The binder covers a mixed surface on its target, a cupin domain-containing protein from Streptosporangiaceae: helices that display leucine, isoleucine and valine side chains, neighbouring loops with accessible backbone, and part of an arginine-rich tail.

Target sequence: MVVREAETEILTVAQVTGRLYADSSQVGGALSAQRITLGQGASGASPHHHTRASELFYVLQGAAEILTGDRVLTAEQGDLVVVPPRAVHAFAAAPGTEADLLVVVTPGIERFEYFRQLQRVAKGEAALESILDTQDLYDNHFDENQVWQQHLLRRARPFPVSVSSRGAGEGPGRMSRA

The starting design is a 68-residue minibinder: MKLTKKELEIVSTPKFKKDYLQLVDFALSFYFSIRGSGDEQAMKAWESFEEFLDRMKRQLEEAERQNQ

Modelled complex:
Amino acid sequence: MVVREAETEILTVAQVTGRLYADSSQVGGALSAQRITLGQGASGASPHHHTRASELFYVLQGAAEILTGDRVLTAEQGDLVVVPPRAVHAFAAAPGTEADLLVVVTPGIERFEYFRQLQRVAKGEAALESILDTQDLYDNHFDENQVWQQHLLRRARPFPVSVSSRGAGEGPGRMSRA
Amino acid sequence: MKLTKKELEIVSTPKFKKDYLQLVDFALSFYFSIRGSGDEQAMKAWESFEEFLDRMKRQLEEAERQNQ
């Protein structure tokens, strides 16, 4: 099987572009594959884990910061990061650079529709809370993670969730822990 | 903005707080994907998320007061 880049479905929101290469059913459950391109310093996935699958990140270009377990590492062009089942992970482009990643999940998860739903939510076309409804269906279980939250806050200008929250500080970490 | 009895029951559950925290984590990641991009539709969606999350936060704070 060959999937040409020009044949991929492209999902773009702001500085995040996903190219959908193979869904699990197309390859007999062996894997699923996407290419994720992040603009300078843009965040990708928030903290989550898979129960059965490993997730592989190969850096095609630029650099990514990747949460794996309880630490954040930097992966540069040519690096491979493997996250085993049940390990919490998240990723973003490193500050001042873009990140272009081949992402492979094995065994595969049938999840192209999950990425389509994320795009709908990000465009205001579906409810924000709908991302919580299918965690079991897509084996994508969100995790609260203080290491990652604090890491993002160190990179942040003031987080703009309401001026009314300024008594508790400006960071989403305080909102996350309240 | 006193919560009704039914609202207080829902907002006081561990699930409601867990959902709020998960949505805040998504919103943080989304904000960093859209800031400085010039994507006006995404920014409008973000503003709606901010308003929604602020309402959930106020409900959590009010439930804490009413449960004393």

The binder meets this surface with its second and third helices and the loop between them. Each candidate makes one swap in the incumbent, the best design so far, and is compared with it. All structures are computed, and whether a swap raises or lowers binding is a prediction that no measurement has confirmed.

Phe49Val, in the binder's third helix, is expected to hurt badly. In the incumbent, the phenylalanine ring rests against target Val121 and Leu128; with valine, the binder cannot be placed reliably. Valine is still hydrophobic, but it is probably too short to reach across to those side chains.

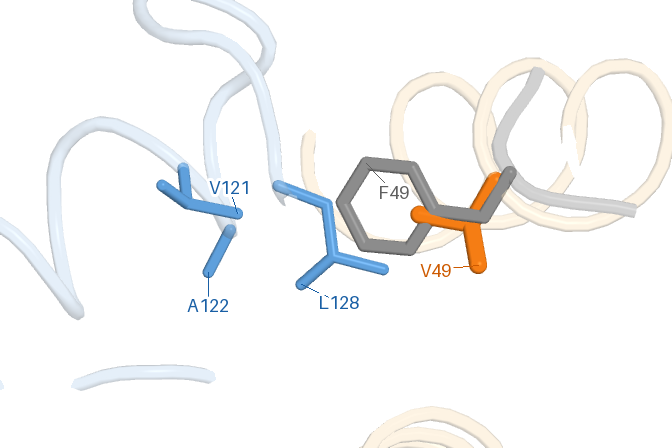
Phe49Val beside target Val121, Ala122 and Leu128, with the old side chain in gray, the new one in orange and target residues in blue. Throughout, dashed lines are the polar contacts of just the one model drawn; the text follows the consensus of the predictions, so the two can differ.

Leu23Val, in the second helix, is also expected to hurt a great deal. The leucine nestles among target Leu128, Glu129, Ile131 and Leu132, whereas the valine candidate has no dependable binding arrangement. A shorter side chain that branches next to the backbone likely leaves this patch underfilled, and it suits a helix less well.

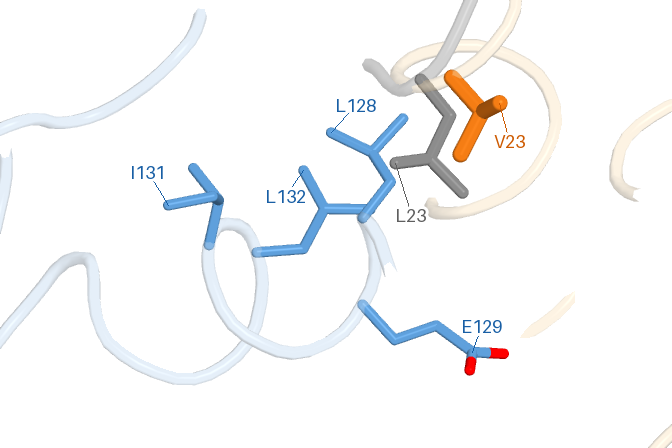
Leu23Val with target Leu128, Glu129, Ile131 and Leu132.

For Leu53Met, in the third helix, the expectation is that it hurts severely. The incumbent's leucine lies against target Leu128, and with methionine the position of the binder becomes uncertain. Both residues are nonpolar and similar in volume, which suggests that leucine's branched shape matters here.

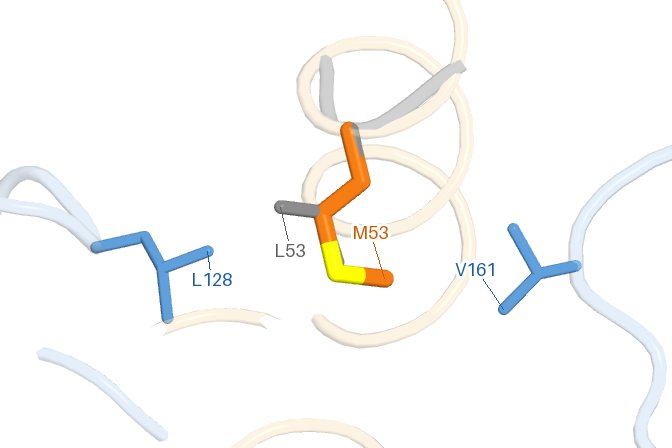
Leu53Met, overlaid on the earlier design's pose, near target Leu128 and Val161.

Asp39Met, in the loop between the two helices, is expected to hurt heavily. The aspartate touches target Ala14 and forms a hydrogen bond with its backbone. Methionine is a poor substitute in such a bond, which may be why this candidate yields no trustworthy complex.

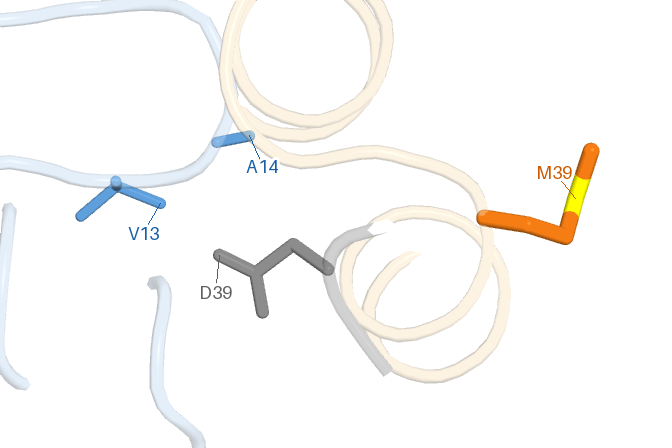
Asp39Met, superimposed on the earlier design's pose, beside target Val13 and Ala14.

Ile34Val, at the end of the second helix, is expected to help, and this candidate becomes the incumbent. Valine touches target Ala14 just as isoleucine does, but the binder settles differently. Binder Asp25 gains a hydrogen bond to the backbone of target Asn145, while binder Leu28 and Trp46 pick up target Gln149 and Met175, respectively. Some packing against target Leu132, Phe159 and Pro160 is given up. The benefit may come from this repositioning, since the local contact is unchanged.

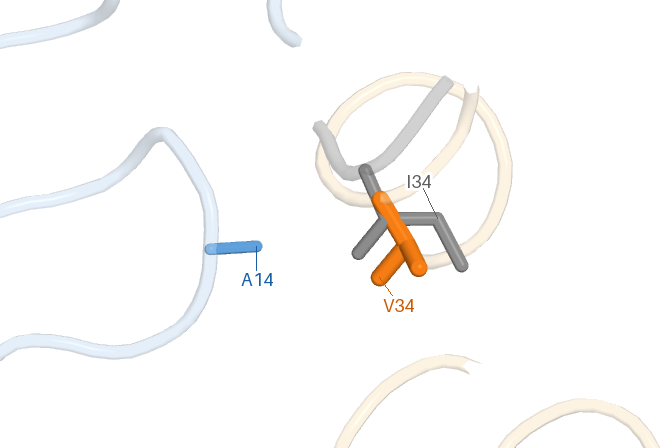
Ile34Val next to target Ala14.

Phe30Trp, in the second helix, is expected to hurt and is set aside. Phenylalanine contacts target Val13 and Ala122; tryptophan keeps Ala122 but trades Val13 for Val121 and Leu128. The binder shifts, and although its Leu28 reaches target Leu153, its Leu23 leaves target Ile131, its Phe49 leaves target Val121, and its Ser33 loses a backbone hydrogen bond to target Gln15. The larger ring seems to make its contacts at its neighbours' expense.

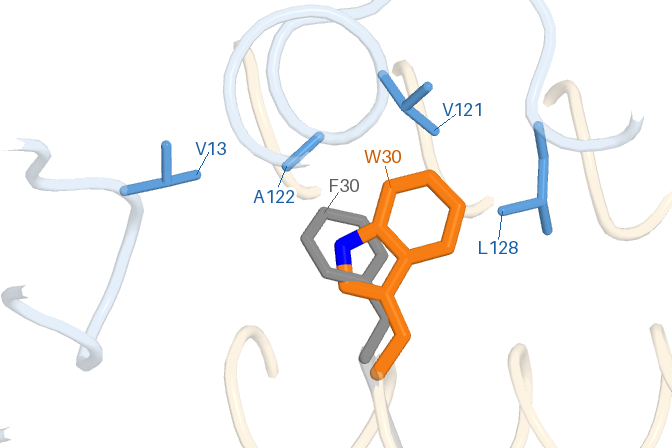
Phe30Trp among target Val13, Val121, Ala122 and Leu128.

Ser29Leu, one position earlier in that helix, is expected to hurt sharply. Serine only grazes target Ser43, Gly44, Ser46, Trp148 and Leu152, and the leucine candidate finds no convincing placement. Those light contacts may mark a narrow space with too little room for a bulky side chain.

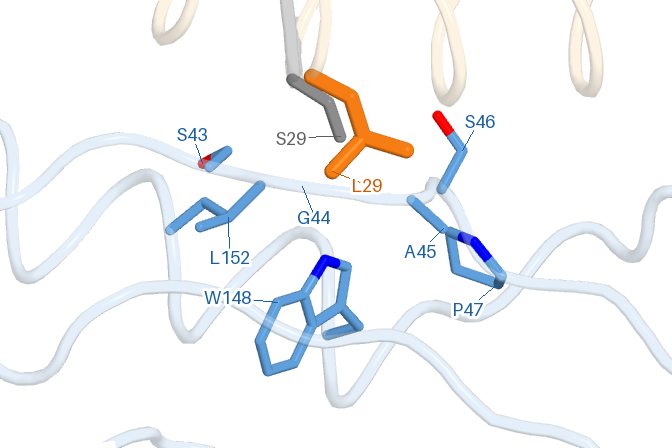
Ser29Leu, laid over the earlier design's pose, with target Ser43 through Pro47, Trp148 and Leu152.

Val24Asp, in the second helix, is expected to help greatly and is carried forward alongside Ile34Val. Valine merely brushes target Gln149 and Gly171, whereas aspartate forms a salt bridge with target Arg174. Elsewhere, binder Gln22 regains target Leu132, while binder Ser33 loses its hydrogen bond to target Gln15 and binder Glu50 parts from target Met175. The likely source of the gain is that an underused nonpolar group gives way to a charge complementing the basic tail.

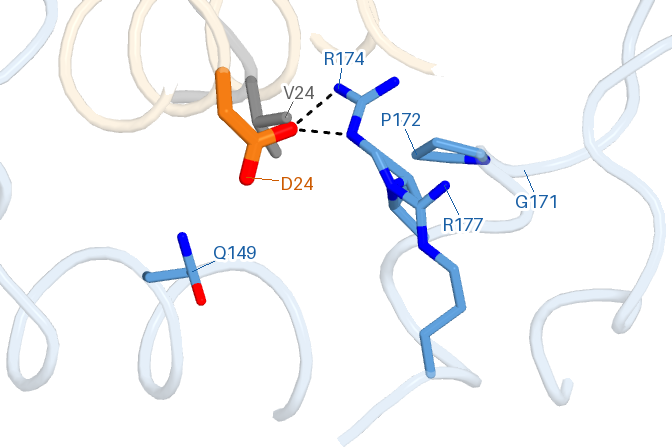
Val24Asp with target Gln149, Gly171, Pro172, Arg174 and Arg177.

With Glu47Asp, in the third helix, the swap is expected to hurt badly. The glutamate has no lasting contact with the target, yet the aspartate candidate cannot be positioned with confidence. The contacts do not explain this; aspartate's weaker tendency to form helices is one possibility.

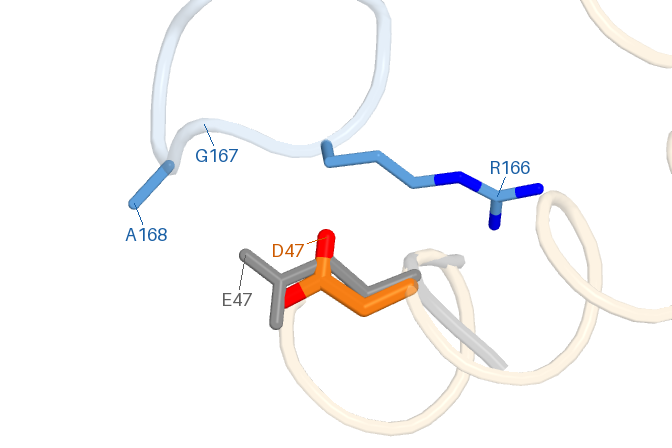
Glu47Asp, overlaid on the earlier design's pose, near target Arg166, Gly167 and Ala168.

Leu53Glu, further along the third helix, is expected to hurt by a wide margin. In the current incumbent, leucine lies against target Leu128 and Arg174, while glutamate holds on to neither. Binder Gln22 and Asp25 gain hydrogen bonds, but binder Leu23 and Phe26 both lose target Ile131, and Leu23 also loses target Glu129. Together with the methionine result, this suggests a need for leucine's particular nonpolar shape, even with an arginine nearby.

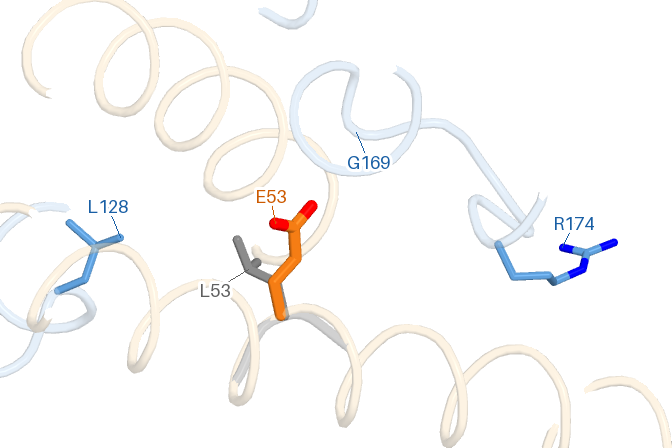
Leu53Glu beside target Leu128, Gly169 and Arg174.

Ser37Asn, in the connecting loop, is expected to hurt severely. Serine sits against target Ala14 and Gln15, and no reliable complex emerges with asparagine. The larger amide may not fit where the binder's loop runs so close to the target.

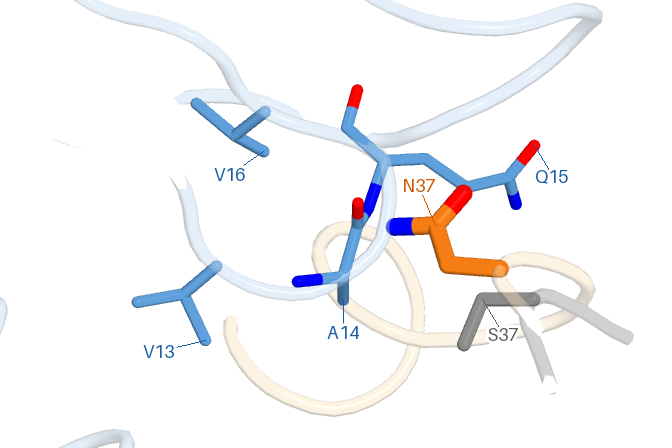
Ser37Asn, superimposed on the earlier design's pose, with target Val13 through Val16.

Gln22Val, in the second helix, is expected to help, so it joins the swaps in the incumbent. Glutamine touches target Leu132 and Phe142 and forms a hydrogen bond to the latter's backbone. Valine instead lies along target Phe142, Asp143 and Glu144, and binder Leu28 adds a contact with target Leu153. A compact fit against this target loop apparently outweighs the lost hydrogen bond.

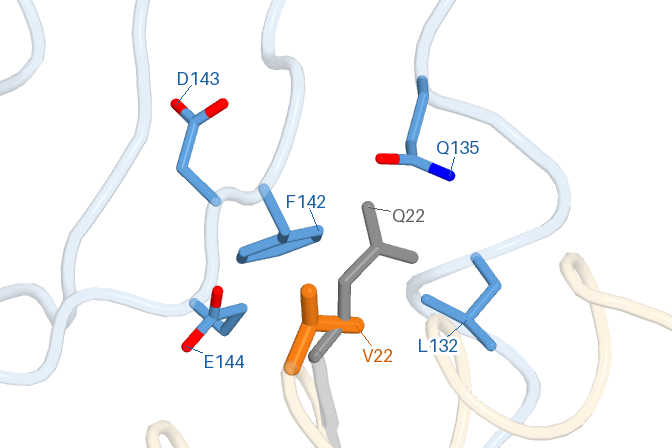
Gln22Val with target Leu132, Gln135 and Phe142 through Glu144.

Phe26Ser, a turn further along the helix, is expected to hurt a great deal. The ring fits against target Leu118, Leu128 and Ile131, and without it the binder's placement is uncertain. Small, polar serine presumably cannot cover this hydrophobic cluster.

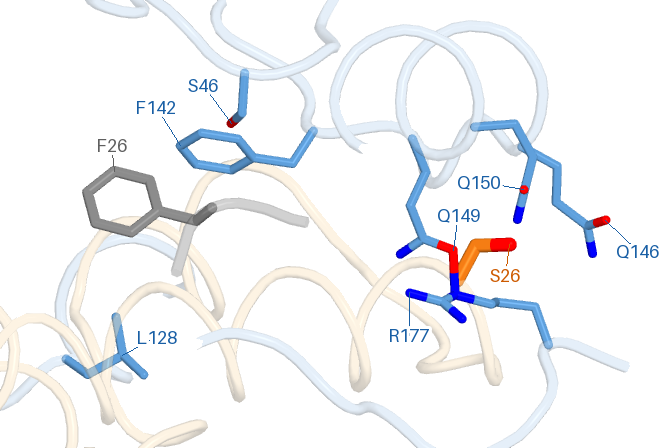
Phe26Ser, laid over the earlier design's pose, with target residues including Ser46, Leu128 and Phe142.

Asp25Thr, in the second helix, is expected to make little difference, and the incumbent stays. Aspartate touches target Glu144 and forms hydrogen bonds with target Gln149 and the Asn145 backbone; threonine only skims target Ser46, Pro47, Trp148, Gln149 and Leu152. Some neighbouring contacts also fall away, but binder Phe32 reaches target Arg155 and binder Ser33 bonds to the backbone of target Ser43. These gains may roughly offset the losses.

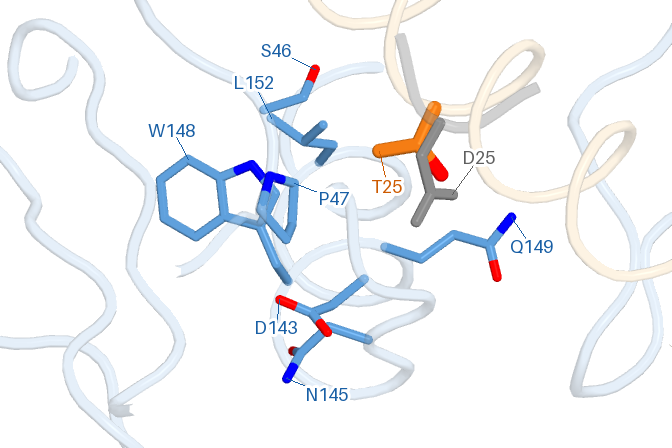
Asp25Thr among target residues including Ser46, Asn145, Trp148 and Gln149.

Asp39Ser, in the connecting loop, is expected to hurt heavily and is not kept. The aspartate's packing and hydrogen bond with target Ala14 disappear, and serine finds no stable partner on the target. Since methionine also fares poorly here, the position probably needs both the reach and the hydrogen-bond acceptor that aspartate supplies.

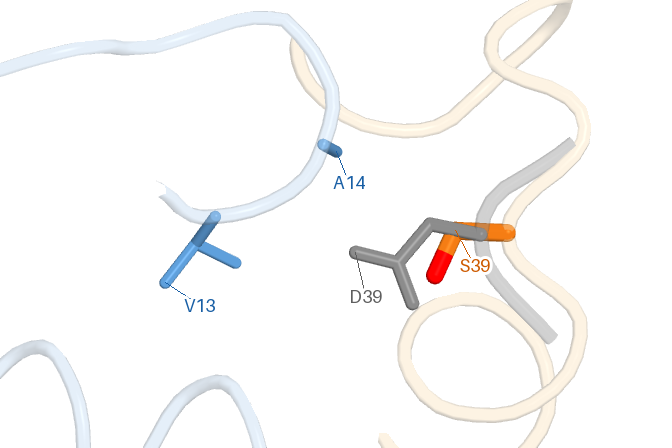
Asp39Ser beside target Val13 and Ala14.

The best design overall is Gln22Val + Val24Asp + Ile34Val, which is predicted to bind far better than the start and has a confidently modelled interface.

Its sequence: MKLTKKELEIVSTPKFKKDYLVLDDFALSFYFSVRGSGDEQAMKAWESFEEFLDRMKRQLEEAERQNQ

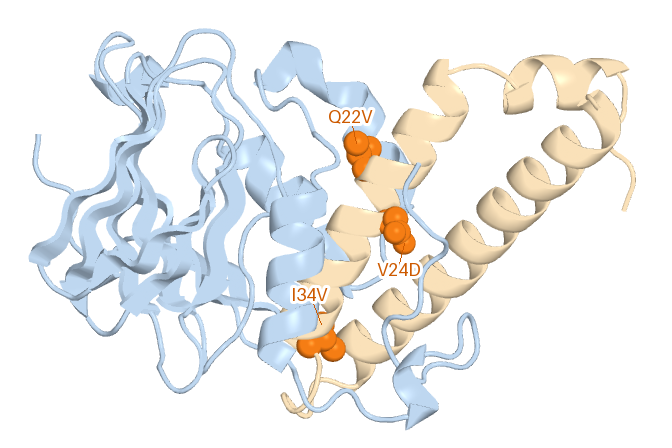
The whole final complex, with the target in pale blue, the binder in pale orange and the side chains of Gln22Val + Val24Asp + Ile34Val as orange spheres.

Against this target, the predictions favor a binder with full-sized hydrophobic side chains around target Leu128: leucine at binder positions 23 and 53, and phenylalanine at 26 and 49, with phenylalanine preferred to tryptophan at nearby 30. They also favor a negative charge at binder position 24, where the final design's aspartate forms salt bridges with target Arg166, Arg174 and Arg177. Compact valines suit binder positions 22 and 34. Small serines are preferred at 29 and 37, and aspartate at 39 secures the binder's loop to the backbone of target Ala14. Binder position 25 is more forgiving, accepting aspartate or threonine.

The predictions argue against shrinking, reshaping or charging the hydrophobic anchors, adding bulk at those serines, and removing the carboxylate at binder position 39. Even conservative swaps deserve caution: glutamate is strongly favored over aspartate at binder position 47, despite having no persistent contact with the target.